# Mutating a nanobody against a bacterial DUF6883 domain-containing protein

A tyrosine on a loop is the landmark of this site on the target, a bacterial DUF6883 domain-containing protein. The same loop carries a methionine, and nearby runs a strand with both hydrophobic and charged side chains. The binder is a 123-residue nanobody (VHH).

Target sequence: MKPVPATAVVALQLEIGYAMKIPNADRAVIDAGKLVDYLLNPEHRRGGSKAALLISFGYSSAAWQQLEEALRRDHLSQDVFRVRQSAYGTRYEIRAHLSTPIGQPLMLRSVWQVDTGTDVPRFITAYPD

Starting nanobody: QVQLVESGGGLVQAGGSLRLSCAASGAVDDISQMTWFRQAPGKEREFVAAVIWVFGRATYLPSVKGRFTISRDNAKNTVYLQMSSLKPEDTAVYYCGGSERLRRVRASEIDYWGQGTQVTVSS

A model of the two together, with the target as the first chain:
């Protein structure tokens, strides 16, 4: 019988009680156009370099559902990295590895927003960490 | 990039009250969480309370729950610790901490520190 030190118990209780997930993660909206036309579009004016990176890890616009599934599985399940107020609502950032088709994990930050007056997060963007 | 300045410490008799303030300046939009720690002589820094900047959700060390209240005034970029029913064992230097990430309740995980304010509770 070996008791857990009091400091370890307090730290564990505070850490567990302080953890935060994106609200309503199971109802999150990921617009397919955001994936196809932006994140997986190497010709996009602002997102082309992100697209080139994701494509080099094996994603493609033709199989965009693989990226959607990875974001839901690998990011929406994670604790929130950062939370900020924006002009249009509350922004949540998640920093976690993304499983990729080539098998090499990619460290990614994803950004989600719950618009003012709503309760469902929607995907905004992602970028390499 | 973020400066934190504590104030409000002092000498108080047991059973008394004090309100600590922590004013944040600089790149305050980077802060997700504000925290109070305390350090008594010869002891490690101990988590006291935290508040999520955007929502005002608070978490407390069990031994201060019900006696201390952490709150925020986002217009002034200031966090408060209202301390009541003070005991001699609350005597410590109180430090304000700020972190860009959530779930930072260990001293080693705090990104920004104030210089501290002394609280002394006489018996």

Numbering is sequential along each chain and follows no antibody scheme. All structures and outcomes here come from computation, not from measurement.

At the start, binder Gln33, Thr59 and Val105 surround that tyrosine, target Tyr18. In the binder's CDR3, Leu102 pairs backbone to backbone with target Phe81, while Glu100 and Arg103 form salt bridges with target Arg82 and Asp79, respectively. Each step mutates the best design so far, called the parent sequence, and is compared with it.

## Step 1: R104W

For this binder, R104W is predicted to be binding-neutral. Arg104, in CDR3, only grazes target Tyr18, whereas tryptophan lies against both Tyr18 and target Glu15. Covering more of the target brings no evident benefit here, and the parent sequence keeps arginine.

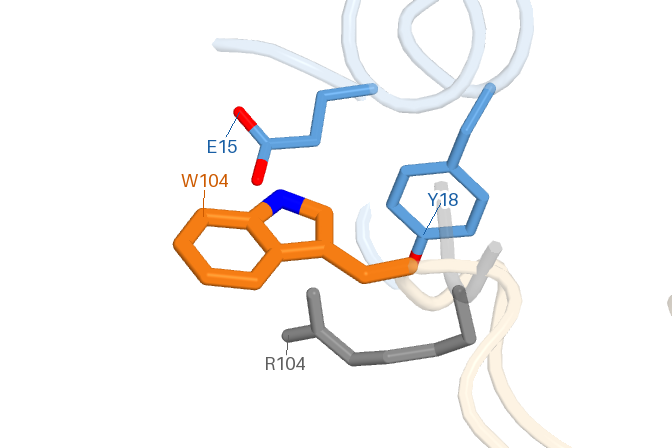
R104W beside target Glu15 and Tyr18, with the old side chain in gray, the new one in orange and target residues in blue. Each close-up shows one of several predicted models, with close polar atoms joined by dashes; the description keeps to bonds found in a majority of the models.

## Step 2: R101Y

R101Y gives a binder predicted to be far tighter than the parent sequence. Arg101 in CDR3 rests on target Phe81. Tyrosine keeps that contact and extends it to target Arg82, and neighbouring binder Glu100 gains a backbone hydrogen bond to Arg82.

A flat, rigid ring probably suits this strand better than a flexible cation, since it can lie against both the phenyl group and the arginine's side chain. Removing a positive charge near Arg82 may also help. R101Y is carried forward.

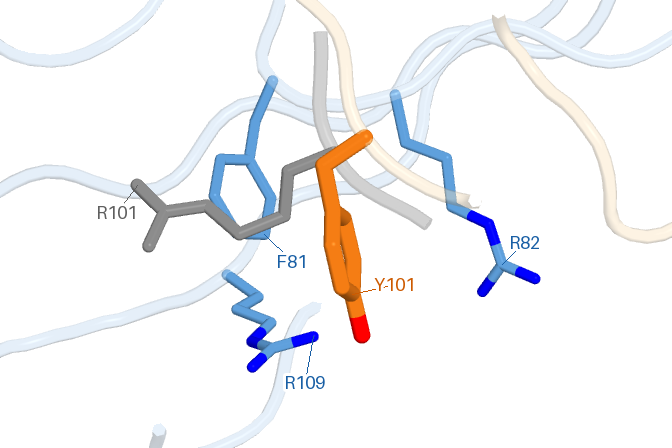
R101Y with target Phe81, Arg82 and Arg109.

## Step 3: I52F+F55N

Built from the new parent sequence, I52F+F55N is the stronger binder in the prediction. Both mutations are in CDR2. Ile52 touches only target Met20, but Phe52 spreads over Tyr18, Ala19 and Met20 and makes a backbone hydrogen bond to Tyr18. Binder Phe55 had covered target Met20, Val83 and Tyr92, while Asn55 hardly reaches Met20.

Binder Ala50 and Arg57 gain backbone hydrogen bonds to Tyr18, and binder Val54 trades target Arg84 for Met20. The hydrogen bond from binder Gln33 to Tyr18 goes, as does Glu100's new backbone bond. CDR2 seems to settle onto the target's loop, though neither mutation can be credited alone. Both are carried forward.

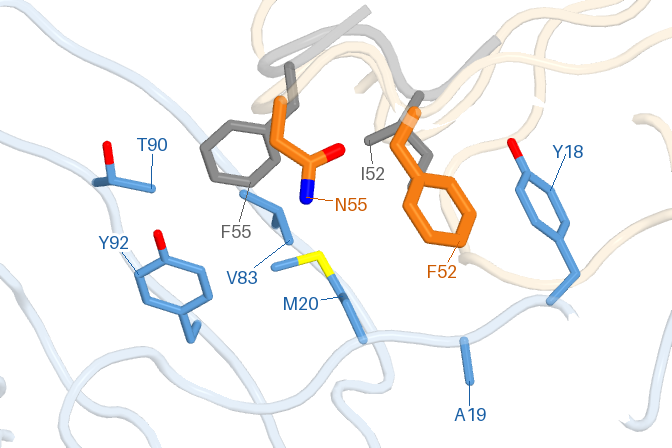
I52F+F55N with target Tyr18, Ala19, Met20, Val83, Thr90 and Tyr92.

## Step 4: F52Y

With F52Y, the binder's modelled hold on the target is about unchanged. Tyrosine adds a hydrogen bond to the backbone of target Tyr18 but gives up Ala19. Binder Arg103 loses its own bond to that backbone, and binder Leu102 reaches target Val83. The gains and losses may simply cancel, and Phe52 stays.

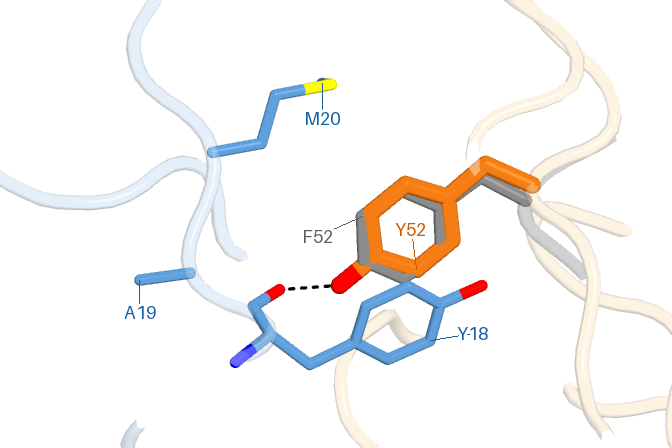
F52Y with target Tyr18, Ala19 and Met20.

## Step 5: T59M

The computed verdict on T59M is an equivalent binder. Thr59 in CDR2 touches target Tyr18, and the longer methionine also reaches Gln13 and Leu14. Meanwhile, binder Val105 and Arg106 leave target Ala11, and binder Glu109 no longer sits near the like charge of target Glu15. There appears to be room for a longer side chain but no net reward, so Thr59 stays.

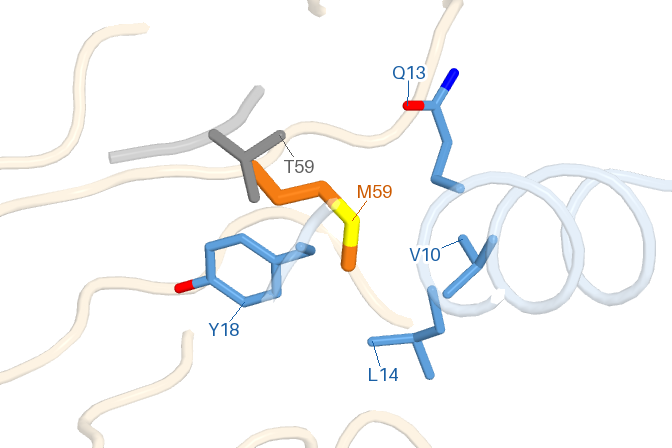
T59M with target Val10, Gln13, Leu14 and Tyr18.

## Step 6: A50P+L102F

With A50P+L102F in place, the nanobody is expected to bind far worse. In the parent sequence, Ala50 of CDR2 touches target Tyr18 and makes a backbone hydrogen bond to it. Leu102 of CDR3 sits against target Met20 and Val80 while pairing with Phe81.

The variant cannot be placed reliably on the target, so there are no new contacts to read. Proline removes a backbone NH and phenylalanine may be too bulky, so either could be responsible. Neither is kept.

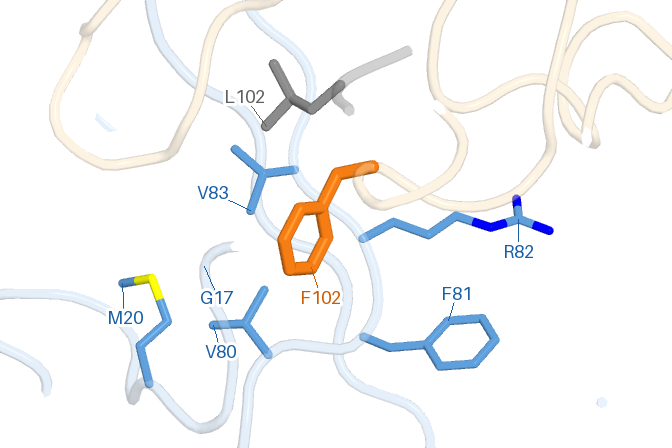
L102F with target Gly17, Met20, Val80, Phe81, Arg82 and Val83.

## Step 7: A50L+T59K

For this binder, A50L+T59K is predicted to hinder binding severely. Both new CDR2 side chains still touch target Tyr18, and binder Val105 joins them. However, binder positions 50, 51 and 52 lose their backbone hydrogen bonds to Tyr18, and Phe52 comes off target Ala19.

Leucine may wedge CDR2 away from the loop where alanine lets it approach, although the lysine's charge could also contribute. The pair is dropped.

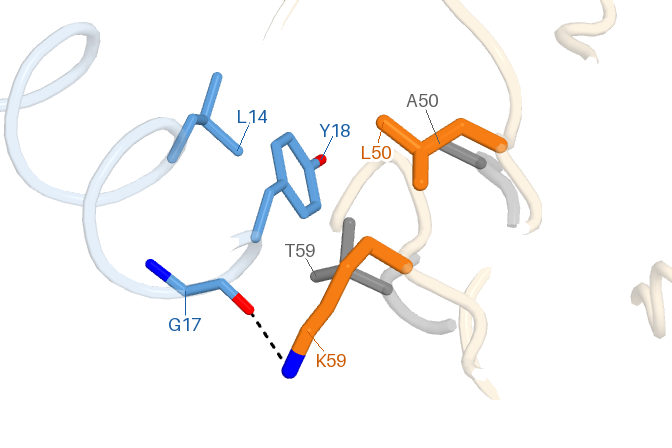
A50L+T59K with target Leu14, Gly17 and Tyr18.

## Step 8: F52L

F52L gives a binder predicted to be far looser than the parent sequence. Leucine still meets target Tyr18 and Met20 but misses Ala19, and the backbone hydrogen bonds from binder positions 51, 52 and 57 to Tyr18 disappear. Binder Arg103 also loses a bond to the backbone of target Glu15.

New packing by binder Gln33 on Tyr18 and Leu102 on target Val83 does not compensate. Hydrophobicity alone seems insufficient at position 52, where a flat ring can span the loop. Phe52 stays.

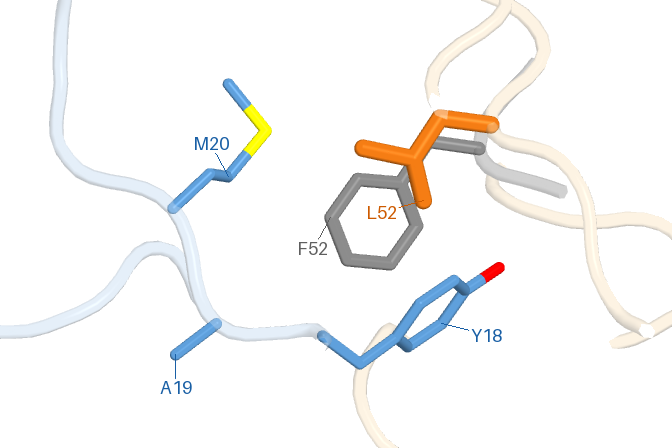
F52L with target Tyr18, Ala19 and Met20.

## Step 9: R57I

Set against the parent sequence, the R57I variant is modelled as the stronger binder. Arg57 in CDR2 hydrogen-bonds to the backbone of target Gly17 and Ala19 and makes a backbone bond to Tyr18. Isoleucine replaces all of this with packing against Tyr18, and binder Gln33 now both touches and hydrogen-bonds to that tyrosine.

Binder Ala50 and Phe52 lose their backbone bonds to Tyr18, and binder Arg106 leaves target Ala11. Those backbone bonds are evidently dispensable here, which cautions against blaming steps 7 and 8 on their loss alone. Enclosing the ring may be worth more than polar contacts that compete with water. R57I is carried forward.

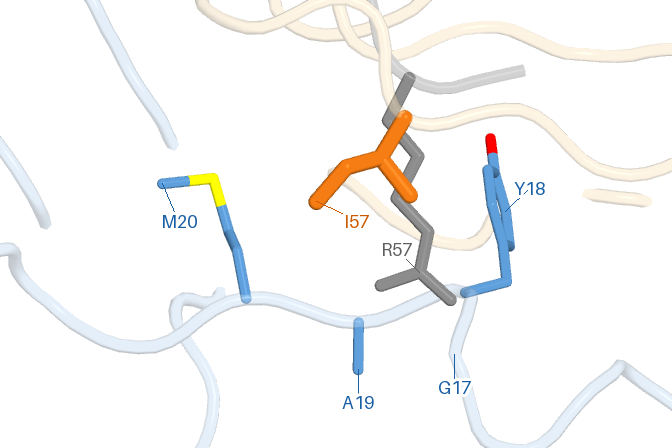
R57I with target Gly17, Tyr18, Ala19 and Met20.

## Step 10: Y101N

With Y101N, the predicted hold on the target loosens sharply. Binder Tyr101 lies across target Phe81 and Arg82, and with asparagine no dependable bound arrangement emerges. A short polar side chain presumably cannot cover that surface, which agrees with step 2. Tyr101 stays.

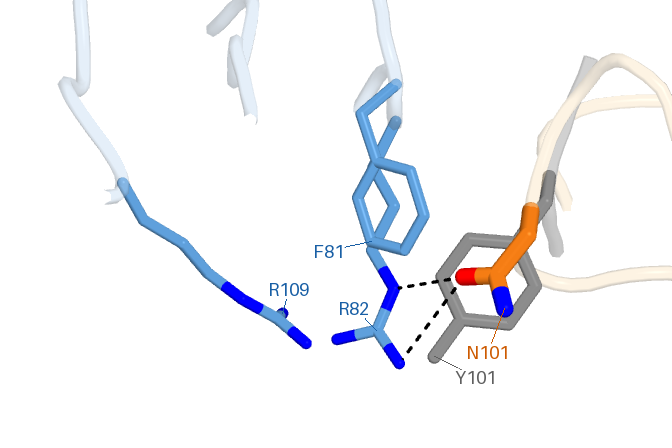
Y101N with target Phe81, Arg82 and Arg109.

## Step 11: F52L+R104K

The computed verdict on F52L+R104K is a badly impaired binder. Leu52 again misses target Ala19. In CDR3, Arg104 only brushes target Phe81, while Lys104 makes a backbone hydrogen bond to target Tyr18. Binder Ile57 comes off Tyr18, and binder Arg103 loses its bond to the Tyr18 backbone while gaining packing on target Asp79.

F52L alone was very costly in step 8, so it is the likelier cause. Neither mutation is kept.

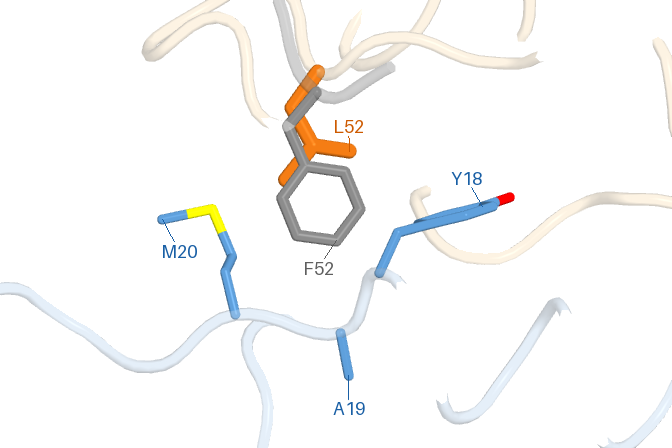
F52L beside target Tyr18, Ala19 and Met20.

## Step 12: A50I+V51I

With A50I+V51I in place, the nanobody is expected to bind much worse. In CDR2, Ala50 rests on target Tyr18 and Val51 skims it, but neither isoleucine keeps a steady contact with the target. Binder Gln33 also lets go of Tyr18, and binder Arg103 loses its bond to that residue's backbone.

Extra bulk probably distorts the tyrosine's niche, though the two mutations cannot be separated. Both are dropped.

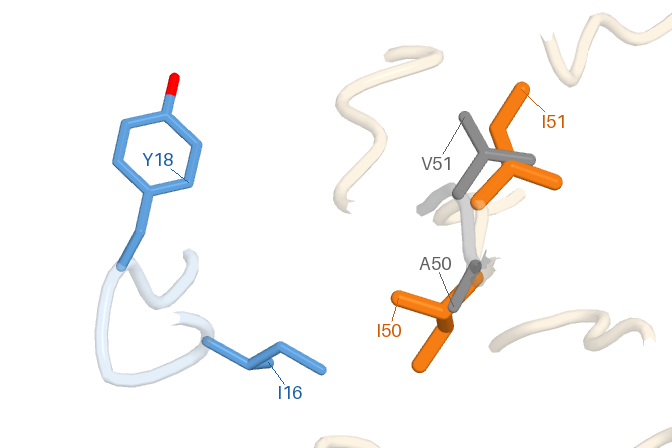
A50I+V51I with target Ile16 and Tyr18.

## Step 13: F52Y

For this binder, which now carries Ile57, F52Y is predicted to hinder binding. Tyrosine again bonds to the backbone of target Tyr18 and gives up Ala19. Backbone hydrogen bonds to Tyr18 return at binder positions 50, 52 and 57, and binder Val105 touches target Glu15. However, binder Gln33 loses its contacts with Tyr18, and Ile57 no longer packs against it.

The same mutation was neutral in step 4, so background matters. It may cost more now because it undoes the packing that came with R57I. Phe52 stays.

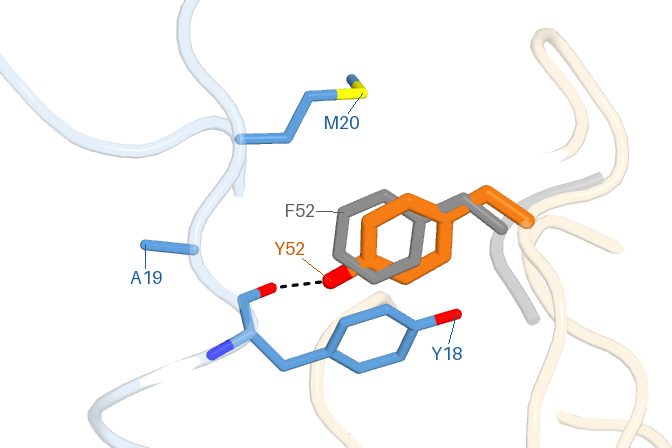
F52Y beside target Tyr18, Ala19 and Met20.

## Step 14: L102V

L102V gives a binder predicted to be looser than the parent sequence. Leu102 in CDR3 nestles among target Met20, Val80, Phe81 and Val83. Valine preserves the backbone pairing and packing with Phe81 but seems too short to reach the rest. Binder Ile57 also slips off target Tyr18. The mutation is not kept.

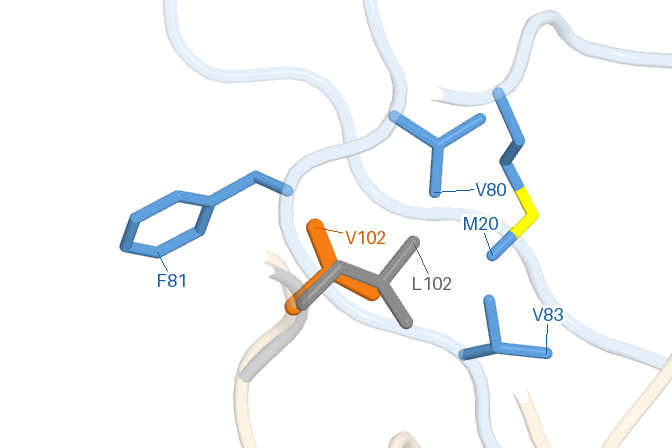
L102V with target Met20, Val80, Phe81 and Val83.

## Step 15: L102I

Built from the same parent sequence, L102I is the weaker binder in the prediction. Isoleucine keeps the backbone pairing and touches target Met20, Val80 and Phe81, but misses Val83. Binder Ile57 and Val105 lose target Tyr18 and Leu14, respectively.

Leucine and isoleucine are isomers, so shape is the likely issue: branching next to the backbone seems to fit this patch less well. Leu102 stays.

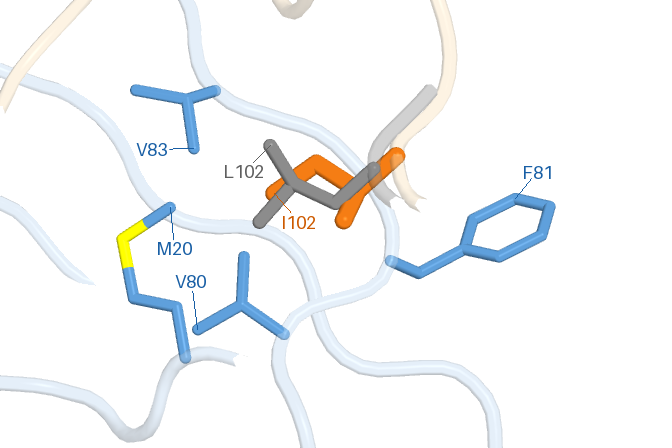
L102I with target Met20, Val80, Phe81 and Val83.

## Step 16: T59S+R103K

With T59S+R103K, the modelled hold on the target loosens. In CDR2, Ser59 still touches target Tyr18 but exchanges Leu14 for Glu15. In CDR3, Lys103 keeps the salt bridge to target Asp79 and the packing on Tyr18 and Ala19, and adds Leu14. It lacks arginine's hydrogen bond to the Tyr18 backbone, and binder Gln33 stops packing on Tyr18.

Arginine's broad guanidinium group may bridge Asp79 and the loop better, but threonine's lost methyl could matter too. Neither mutation is kept.

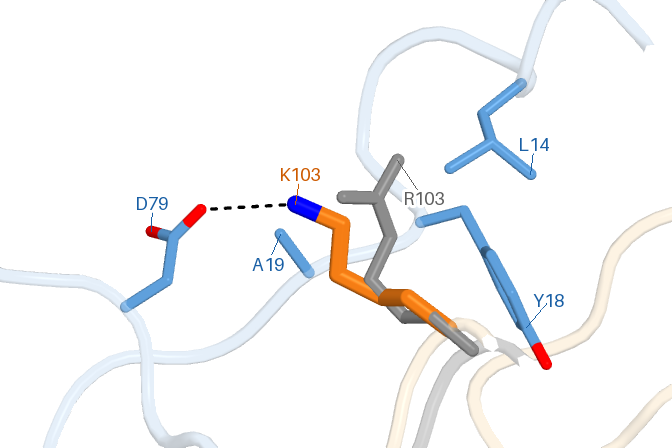
R103K with target Leu14, Tyr18, Ala19 and Asp79.

## The resulting design: I52F+F55N+R57I+R101Y

The best design overall is the one from step 9. It is predicted to bind far better than the starting nanobody, and its interface is modelled with confidence.

Final sequence: QVQLVESGGGLVQAGGSLRLSCAASGAVDDISQMTWFRQAPGKEREFVAAVFWVNGIATYLPSVKGRFTISRDNAKNTVYLQMSSLKPEDTAVYYCGGSEYLRRVRASEIDYWGQGTQVTVSS

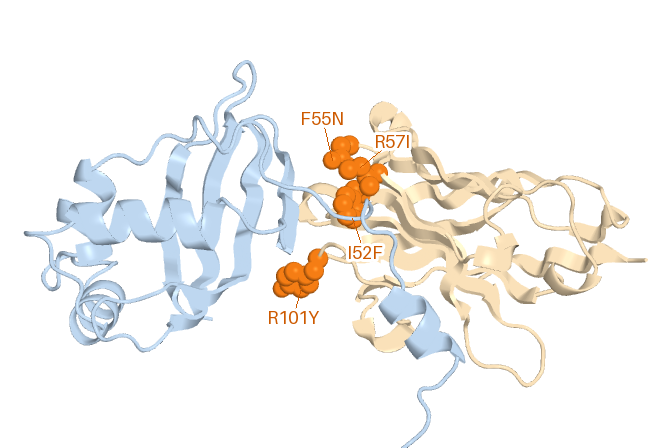
The whole final complex, with the target in pale blue, the binder in pale orange and the side chains that differ from the start as orange spheres.

## What this target wants from a binder

The predictions favor a snug, largely nonpolar enclosure around target Tyr18. On the binder, that means phenylalanine at 52 to span the loop, isoleucine at 57, and Gln33 as a hydrogen-bonding partner. A small residue at 50 also looks preferable, although every replacement there came with a second mutation.

Along the target's strand, they favor an aromatic residue at binder 101, here tyrosine, over Phe81 and Arg82. Next to it, leucine at 102 pairs with the strand's backbone and fills the patch between target Met20, Val80 and Val83. Salt bridges from binder Asp30, Glu100 and Arg103 to target Arg84, Arg82 and Asp79 complete the arrangement, though none was tested alone. Binder positions 59 and 104 accept methionine and tryptophan, respectively, without predicted gain.

The predictions argue against leucine at binder 52, or tyrosine there once Ile57 is present. They also disfavor a short polar residue at 101, β-branched residues at 102, and probably bulk or proline at 50. Extra hydrogen bonds to the target's loop look like a poor trade when they cost packing around Tyr18.